Researcher: The target is a CBS domain-containing protein from Paenibacillaceae, and the binder is a 91-residue minibinder.

Target: MKVRDFMIKDVHTVNENAKVSDILQLFVSKRINGAPVVDEAGRLMGMVSDGDILRYINPSRQTVYDMFSYVFVQQPEELEEALSYKTGTPARKIMKKNAQFVSPDQDLEEALGILAKHHFKKLPVVNADKQVVGVISRGDLLKQIATRLNELNRDTVGS

Starting binder: SPLVKEVDIDEYGFRFHIRIYEVIPNKVHKVIVDLYDLDDPDNDYIVKRMTLYAYKKPYKPKVDLQEIAEEVVEALRDKAKELKKKLRENN

Co-folded model of the target and the binder:
Amino acid sequence: MKVRDFMIKDVHTVNENAKVSDILQLFVSKRINGAPVVDEAGRLMGMVSDGDILRYINPSRQTVYDMFSYVFVQQPEELEEALSYKTGTPARKIMKKNAQFVSPDQDLEEALGILAKHHFKKLPVVNADKQVVGVISRGDLLKQIATRLNELNRDTVGS
Amino acid sequence: SPLVKEVDIDEYGFRFHIRIYEVIPNKVHKVIVDLYDLDDPDNDYIVKRMTLYAYKKPYKPKVDLQEIAEEVVEALRDKAKELKKKLRENN
């Protein structure tokens, strides 16, 4: 069983220069929670997830600085304040750069091992030219396994 | 609250764009600090915004607005250095 037989080929990617606001719009409109970040040639630059965005926009906490002439009290940041300036940041600045990936010709078991070992929701599939050609998600992969189990059970009972 | 000072101070590899608003004359000022990464050739976006209130210590007879700007930059040194380290790790 090869990665290409289980990957999603209709991949929603993010350009490295896309803004956080554009990523959020993509995630909402396509109902996805992660995407490969690519250059203009479609080559993998990294991965960005809803968790990466949440960690990036997480508002600052209150802090007190007791200095020589003044005491400074840093206010906790409201979410609206964080959004007002952080949503213009390019994807390349918040993405995970050294993202693990697989090839379409790799055995599916290798991709399973990577997903099981790590807390990745998605794994990019990259061709020999480093271009993104697919994605394997944990959820979609488990659905495919369940479908094959149901087919095996049907074949033993009522083929 | 009126804006009473606006200044840039470059430290720790950032531009600190500082706006100071008078809240209570000679006692309390609101300070908005926007950081721009001087090491990023695409530094046309705010990396971090911090809002602070500056309270004059009793031993000082008068507020000095330039001193507020300089002391807030010093106060934020460790936070700026930590942020610079994180930005370098993402390169």
């Amino acid at each position: 069983m090869k990665v290409r037989d289980f990957m999603i080929k209709d991949v929603h990617t993010v350009n490295e220069n896309a803004k956080v606001s554009d990523i959020l719009q993509l995630f909402v409109s396509k109902r996805i929670n992660g995407a490969p970040v690519v250059d203009e040639a479609g080559r993998l630059m990294g991965m960005v997830s809803d968790g990466d965005i949440l960690r990036y926009i997480n508002p600052s906490r209150q802090t007190v600085y007791d200095m020589f002439s003044y005491v400074f009290v840093q206010q906790p940041e409201e979410l609206e304040e964080a959004l007002s300036y952080k949503t213009g940041t390019p994807a390349r600045k918040i993405m995970k750069k050294n993202a693990q990936f697989v090839s379409p010709d790799q055995d599916l078991e290798e991709a399973l091992g990577i997903l099981a070992k790590h807390h990745f929701k998605k794994l990019p599939v990259v061709n020999a030219d480093k271009q993104v050609v697919g994605v394997i998600s944990r959820g979609d992969l488990l659905k495919q396994i369940a479908t094959r189990l149901n087919e095996l059970n049907r074949d033993t009972v009522g083929s | 609250s009126p804006l009473v000072k606006e200044v840039d101070i470059d430290e720790y590899g950032f531009r600190f764009h500082i706006r100071i608003y008078e809240v209570i004359p000679n006692k309390v000022h609101k300070v908005i600090v926007d950081l721009y990464d001087l090491d990023d050739p695409d530094n046309d976006y705010i990396v971090k915004r911090m809002t602070l209130y500056a309270y004059k210590k009793p031993y000082k007879p008068k507020v000095d607005l330039q001193e507020i700007a300089e002391e807030v930059v010093e106060a934020l040194r460790d936070k700026a250095k930590e942020l610079k380290k994180k930005l370098r790790e993402n390169n």

Where do they meet?

Modeller: The binder's fourth strand pairs with target residues Val71 to Gln75, its helix covers target Tyr65, Met67, Tyr70 and Phe72, and a loop reaches the target's Tyr85 to Lys93 stretch. All structures and binding changes here are computed by prediction, not measured. Each mutant is compared with the parent sequence, the best binder so far, which changes only when I say so.

Researcher: Take N43P, Y53E and Y59H. Binder Asn43 has no steady contact, Tyr53 pairs backbones with target Val73 and packs on Gln75, and Tyr59 touches target Phe68. Do they impair binding?

Modeller: No, predicted binding is intact. Glu53 loses the packing but keeps the backbone hydrogen bond, which probably matters more. His59 preserves the Phe68 contacts.

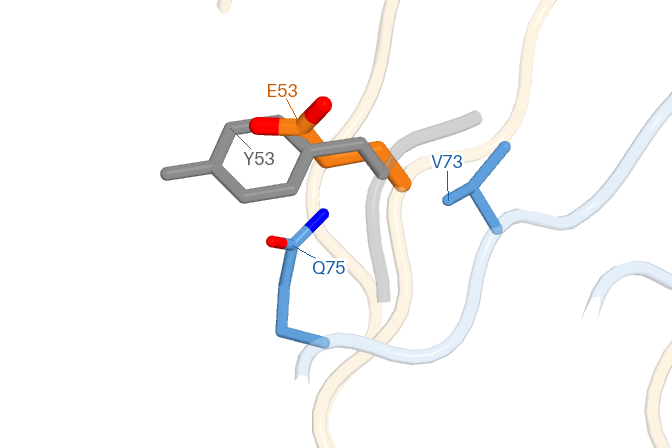
Y53E beside target Val73 and Gln75, with the old side chain gray, the new one orange and target residues blue. Dashes in these pictures mark polar contacts in a single prediction; the description keeps to bonds found in a majority of the models.

Researcher: Next are Y53T, Y55F, E67H and L76N. Binder Tyr53 and Tyr55 pair with the target strand, Glu67 hydrogen-bonds to target Ser69 and Tyr70, and Leu76 touches target Tyr65. Is binding lost?

Modeller: No, it's preserved in the prediction. The strand pairing survives, and Asn76 hydrogen-bonds to Tyr65. His67 only packs on Tyr70, so Glu67's hydrogen bonds look dispensable here.

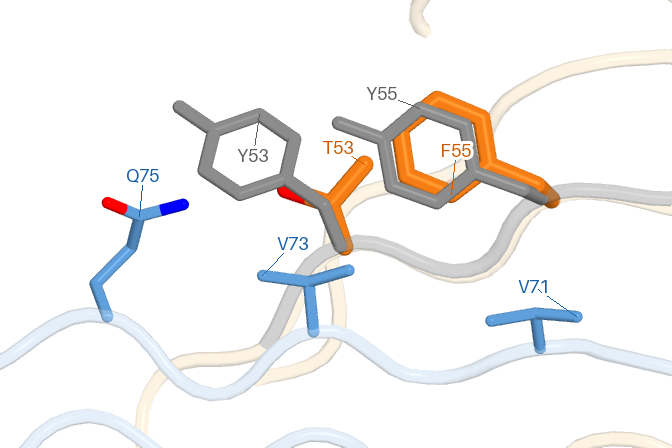
Y55F and Y53T with target Val71, Val73 and Gln75.

Researcher: Consider Y45H, K48Q and R88A. Binder Tyr45 rests on target Thr89, Pro90 and Lys93. Binder Lys48 hydrogen-bonds to target Ser60 near Lys86, while binder Arg88 has no steady partner. Is this a gain-of-binding mutant?

Modeller: Yes, it gains predicted binding and becomes the parent sequence. His45 touches only Thr89, while Gln48 bonds to target Ser60 and Tyr85. Removing a positive charge beside Lys86 plausibly helps, though the three mutations share the credit.

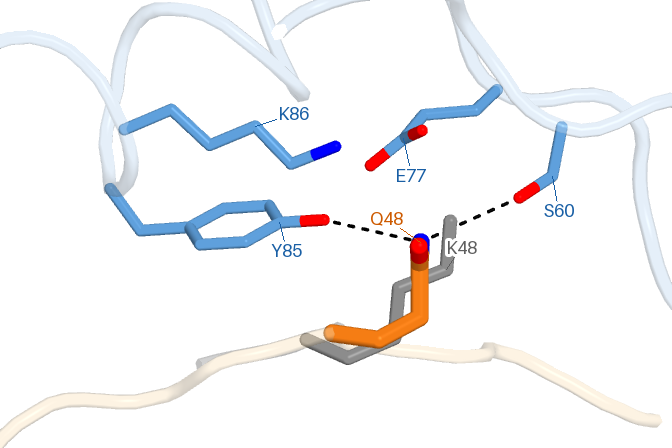
K48Q with target Ser60, Glu77, Tyr85 and Lys86.

Researcher: What do A54V, K57I, K60T and A75S do to affinity? Binder Lys57 salt-bridges to target Asp66 and lines the adjoining loop. Binder Ala54, Lys60 and Ala75 touch target Phe72, Ser69/Tyr70 and Tyr65/Met67, respectively.

Modeller: They lower predicted affinity sharply, and the complex can't be placed reliably. Isoleucine cannot form that salt bridge, but the cause remains uncertain.

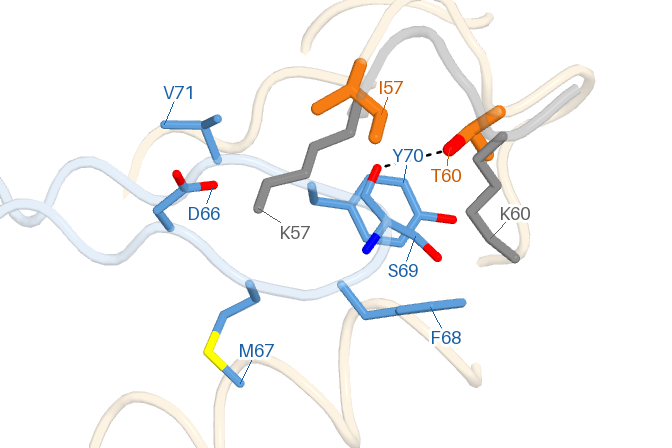
K57I and K60T with target Asp66 through Val71.

Researcher: Does binding rise after N43S, Q48I and Y53L? Binder Asn43 is free, Gln48 bonds to target Ser60 and Tyr85, and Tyr53 lies along target Val73 and Gln75.

Modeller: No, the prediction stays flat. Leu53 keeps both contacts. Ile48 only grazes its neighbours, suggesting that glutamine's hydrogen bonds aren't essential.

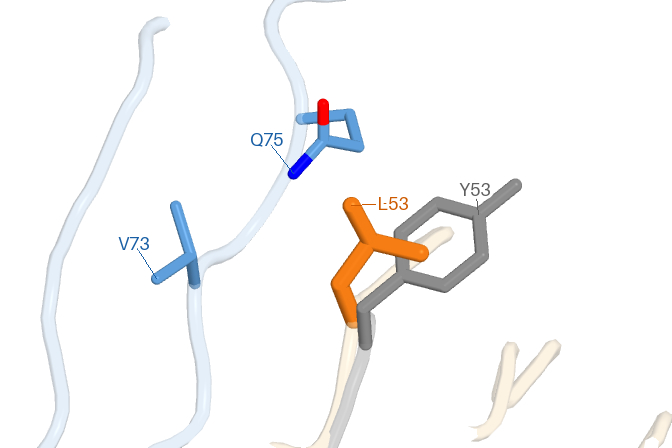
Y53L with target Val73 and Gln75.

Researcher: Are E71Q, A75F and K79G an upgrade? On the binder helix, Glu71 hydrogen-bonds to target Ser69 and Tyr70, Ala75 meets target Tyr65 and Met67, and Lys79 bonds to target Gln74.

Modeller: No, they're a predicted downgrade. The hydrogen bonds from 71 and 79 vanish. Phe75 reaches target Phe72, but binder Leu76 leaves Tyr65, so the added bulk may unseat the helix.

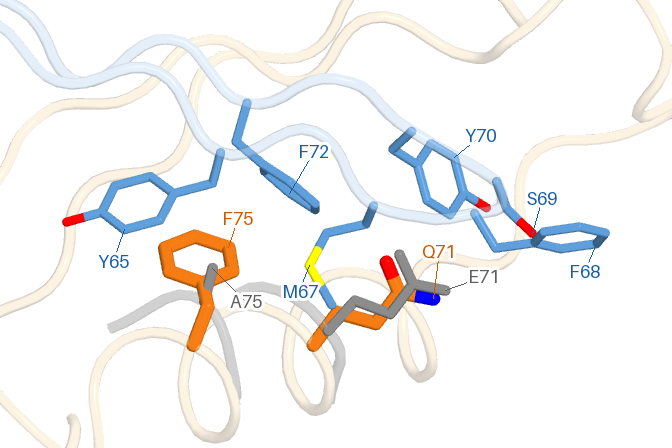
E71Q and A75F with target Tyr65, Met67 through Tyr70, and Phe72.

Researcher: Do V63A, E67Y, I68V and A75D impair binding? Binder Val63 grazes target Tyr70, Glu67 bonds to it, Ile68 packs on it and Phe72, and Ala75 faces target Tyr65 and Met67.

Modeller: Yes, modelled binding is impaired. Asp75 keeps Tyr65 but loses Met67, Tyr67 only packs, and binder Glu71 releases target Ser69. A carboxylate probably suits this greasy patch poorly.

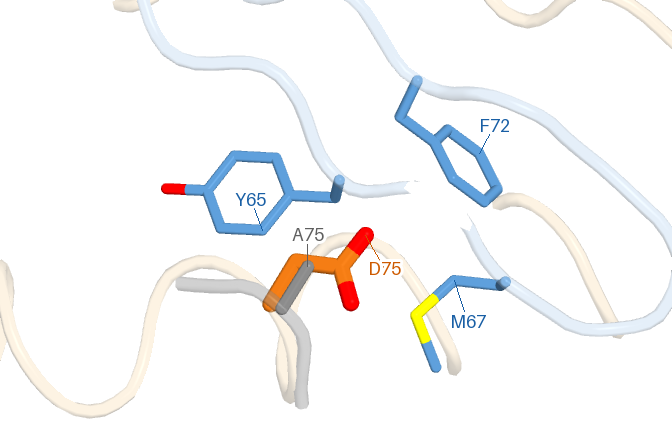
A75D with target Tyr65, Met67 and Phe72.

Researcher: Is binding lost with Y53F, K60R, A75V and K79Y? Binder Tyr53 lies on target Val73 and Gln75, Lys60 on Ser69 and Tyr70, Ala75 on Tyr65 and Met67, and Lys79 bonds to Gln74.

Modeller: Yes, predicted binding declines. Phe53 keeps its contacts, but Arg60 loses Tyr70 and Tyr79 has no lasting partner. Val75 adds target Phe72. Every replacement of Ala75 so far accompanies a decline, hinting at a snug fit, though none comes alone.

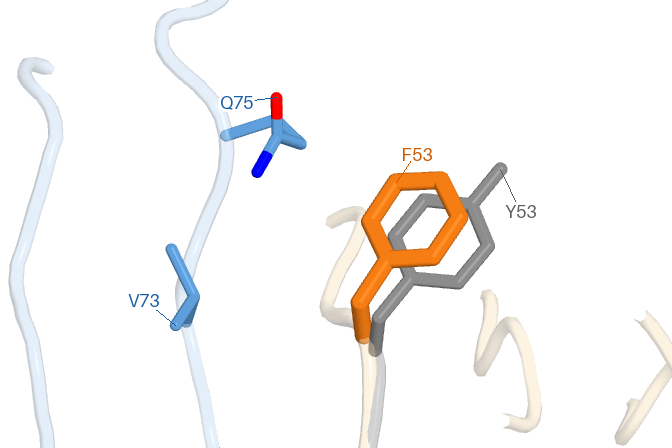
Y53F with target Val73 and Gln75.

Researcher: Do E11K, H29Y, H45Y and Y59H make a gain-of-binding mutant? Binder Glu11 and His29 have no steady contacts, His45 touches target Thr89, and Tyr59 bonds to the backbone of target Phe68.

Modeller: No, the predicted effect is neutral. Tyr45 regains target Pro90 and Lys93, and His59 holds Phe68, but that extra packing brings no evident net benefit.

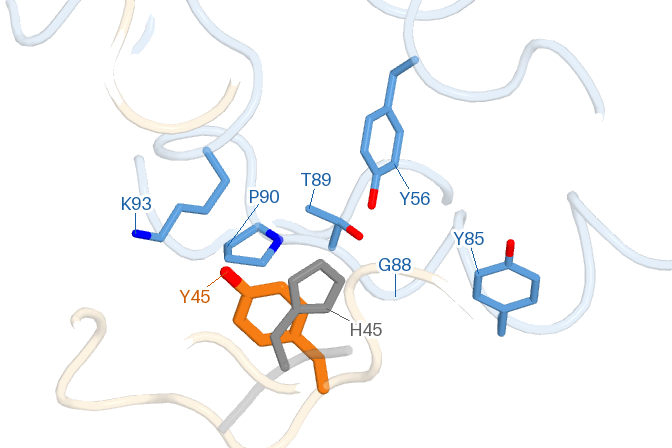
H45Y with target Tyr56, Tyr85, Gly88, Thr89, Pro90 and Lys93.

Researcher: What do D40E, A54L, Y59L and D64E do? Binder Asp40 salt-bridges to target Lys93, Ala54 touches target Phe72, and Tyr59 and Asp64 bond to target Phe68 and Tyr70.

Modeller: Nothing meaningful; computed affinity holds steady. Glu40 adds target Arg92, Leu54 adds Tyr70, and Glu64 keeps its backbone bond. Leu59 lets go of Phe68, so gains and losses may cancel.

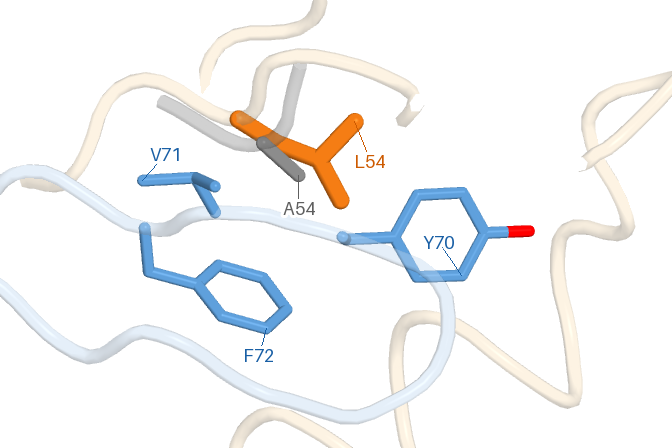
A54L with target Tyr70, Val71 and Phe72.

Researcher: Does binding rise after R15K, H45Y, V72L and K84L? Binder His45 touches target Thr89 and Val72 touches target Phe72, while binder Arg15 and Lys84 make no steady contact.

Modeller: Yes, it's predicted to rise, giving a new parent sequence. Leu72 stays on Phe72, Tyr45 spreads over target Pro90 and Lys93, and binder Asp37 and Asp40 gain salt bridges to target Lys93 and Arg92. Since H45Y also appears in a neutral mutant, leucine's fuller coverage of the ring is a plausible, unproven contributor.

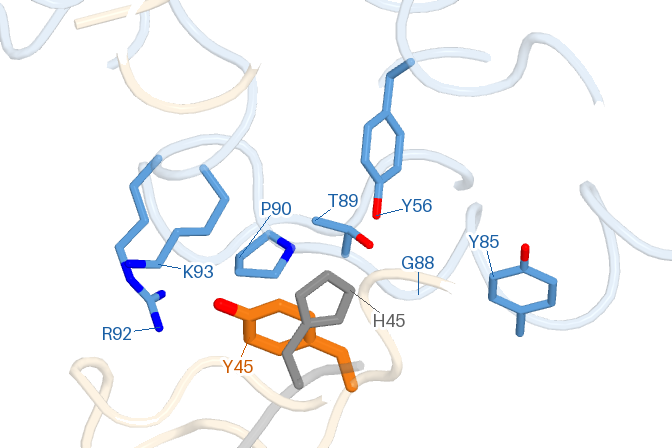
H45Y with target Tyr56, Tyr85, Gly88 through Pro90, Arg92 and Lys93.

Researcher: Are I9S, Y36R, Y59H and P61K an upgrade? Of these binder residues, only Tyr59 has a steady partner, target Phe68.

Modeller: Yes, a predicted upgrade, and all four carry forward. His59 keeps the same contacts, and the other three add none. Binder Gln48 gains a bond to target Lys86 and Leu87 reaches target Tyr56, but the contacts don't clearly explain the improvement.

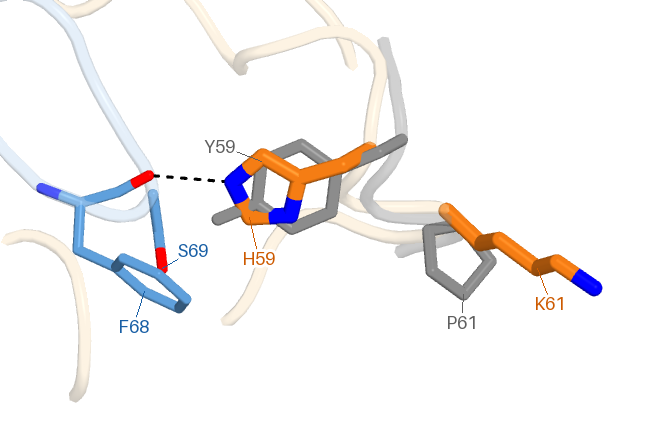
Y59H and P61K with target Phe68 and Ser69.

Researcher: Do D37E, Y53R, K57M and K60F impair binding? Binder Asp37 pairs with target Lys93, Tyr53 with Val73, and Lys57 with Asp66, while Lys60 grazes target Ser69 and Tyr70.

Modeller: Yes, predicted binding suffers. Glu37 and Arg53 keep those pairings, and Phe60 packs on target Phe68 and Ser69. Met57 still fills the space but loses the salt bridge and a hydrogen bond to target Met67's backbone, suggesting that lysine's charged tip matters.

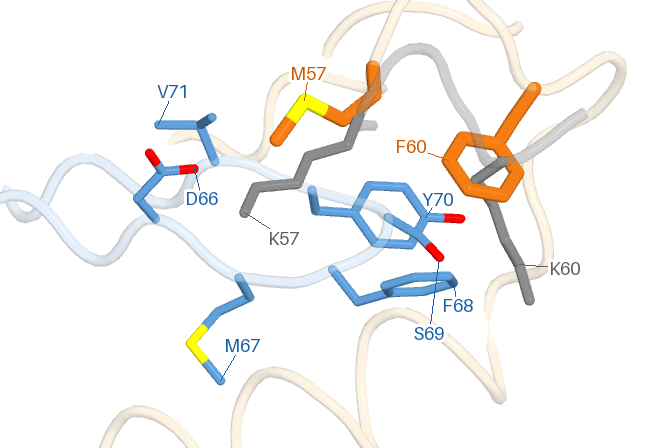
K57M and K60F with target Asp66 through Val71.

Researcher: Is binding lost with D40S, Q48H, K62F and I68L? Binder Asp40 salt-bridges to target Arg92, Gln48 bonds to target Ser60, Tyr85 and Lys86, Lys62 skims target Tyr70, and Ile68 packs on Tyr70 and Phe72.

Modeller: Yes, modelled binding drops steeply. Ser40 has no partner and His48 keeps only Ser60, while positions 62 and 68 retain their contacts. The lost polar links may contribute, although the earlier Q48I mutant tolerates losing some.

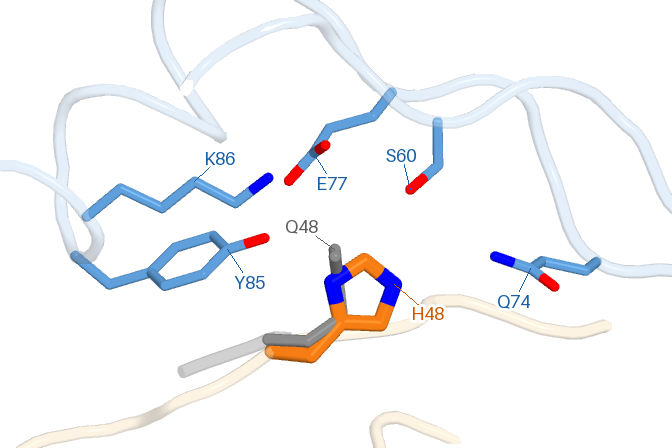
Q48H with target Ser60, Gln74, Glu77, Tyr85 and Lys86.

Researcher: Do Q48E, L52F, L72V and E74L make a gain-of-binding mutant? Binder Gln48 has those three partners, Leu52 packs on target Tyr65, Val73 and Gln74, Leu72 on Phe72, and Glu74 on Met67.

Modeller: No, it loses a great deal of predicted binding. Glu48 salt-bridges to target Lys86 but sits near the like-charged target Glu77. Phe52 adds Phe72, while Val72 and Leu74 keep their partners. Repulsion, crowding or the shorter valine could each be responsible.

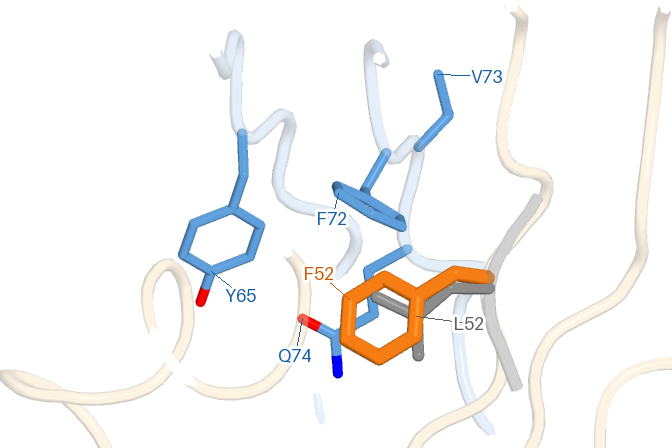
L52F with target Tyr65 and Phe72 through Gln74.

Researcher: What do Y45L, I46K, E67H and L72K do to affinity? Binder Tyr45 covers target Thr89, Pro90 and Lys93, Ile46 touches Tyr85, Glu67 bonds to Ser69 and Tyr70, and Leu72 meets Phe72.

Modeller: They lower it greatly in the prediction. Leu45 loses Lys93 and His67 disengages. Lys46 and Lys72 now lie against target aromatic rings, probably a poor trade for hydrophobic side chains.

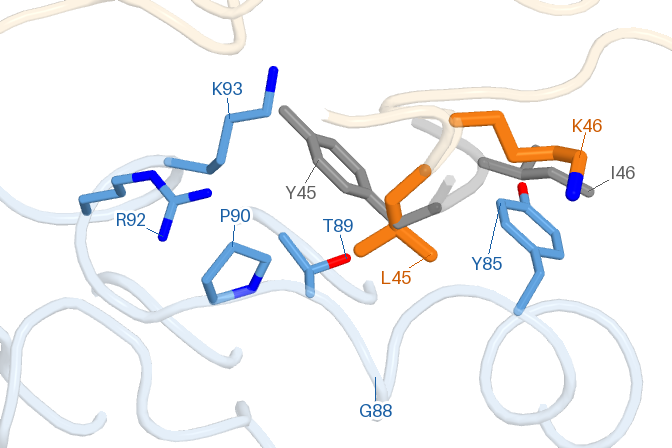
Y45L and I46K with target Tyr85, Gly88 through Pro90, Arg92 and Lys93.

Researcher: Does binding rise after K62Y, L72V, E82K and A88R? Binder Lys62 brushes target Tyr70 and Leu72 packs on target Phe72, while binder Glu82 and Ala88 have no steady contacts.

Modeller: No, it's predicted to fall. Val72 still touches Phe72, but Arg88 brings positive charge near target Lys93. Both undo mutations from improved mutants, which fits a preference for Leu72 and Ala88 without separating them.

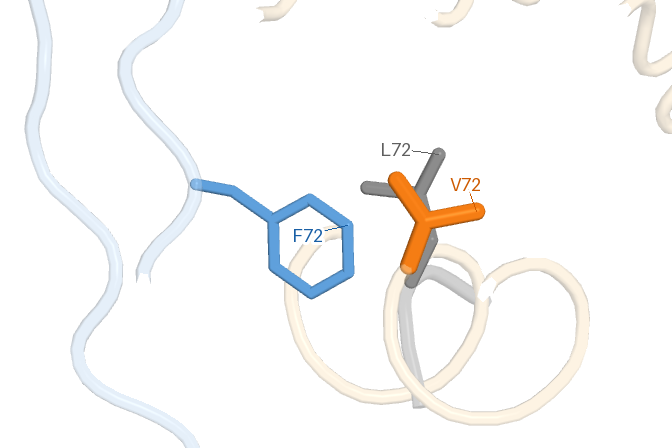
L72V with target Phe72.

Researcher: Are Y53L, Y55W, D64W and N91W an upgrade? Binder Tyr53 and Tyr55 pair with target Val73 and Val71, Asp64's backbone bonds to target Tyr70, and Asn91 touches target Lys96.

Modeller: No, they're a predicted sideways move. The backbone bonds persist, which probably explains the tolerance. Trp91 packs on target Tyr56 and Ile94, but binder Leu87 leaves Tyr56 and Trp55 loses its packing on Val73.

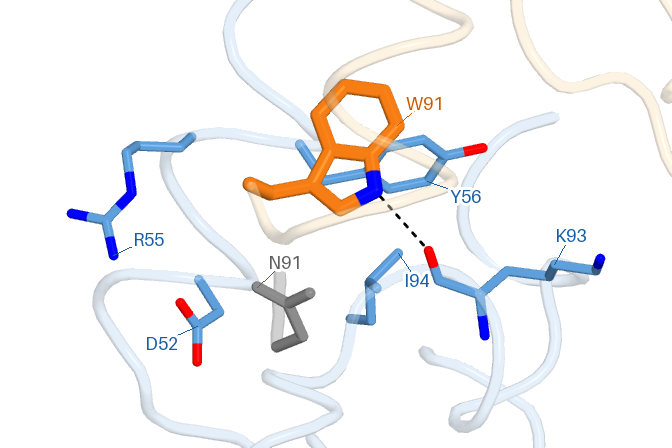
N91W, with the old binder laid onto the new pose, beside target Asp52, Arg55, Tyr56, Lys93 and Ile94.

Researcher: Which design is best overall?

Modeller: The one carrying I9S, R15K, Y36R, K48Q, Y59H, P61K, V72L, K84L and R88A. Its predicted binding is far better than the start's, with a confidently modelled interface.

Final binder: SPLVKEVDSDEYGFKFHIRIYEVIPNKVHKVIVDLRDLDDPDNDYIVQRMTLYAYKKPHKKKVDLQEIAEELVEALRDKAKELLKKLAENN

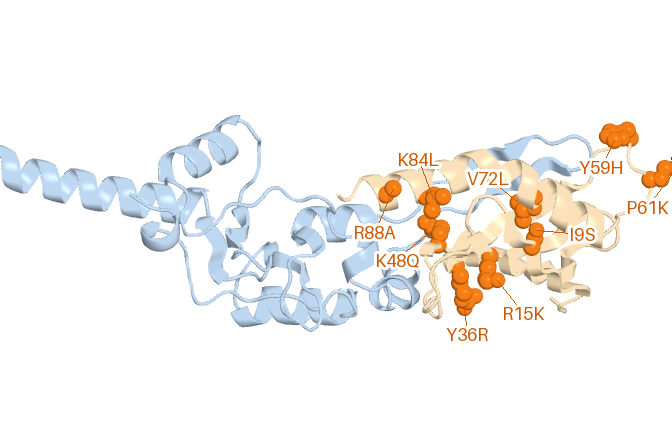
The final complex, target pale blue and binder pale orange, with side chains that differ from the start as orange spheres.

Researcher: What does this target want from a binder?

Modeller: The predictions favor backbone pairing through binder positions 51, 53 and 55, with latitude in the side chains at 53 and 55. They favor hydrophobic Leu52, Ile68 and Leu72 and a small Ala75 over the target's aromatic patch, and Ile46 against target Tyr85. Binder Lys57 suits target Asp66, Glu71 suits the Ser69 loop, and acids at 37 and 40 suit target Lys93 and Arg92. Position 48, between opposite target charges, seems best uncharged, as glutamine.

The things to avoid are bulk or charge at 75, lysine at 46 or 72, arginine at 88, and removing the charge at 57. Because the mutations come in groups, each preference remains an inference.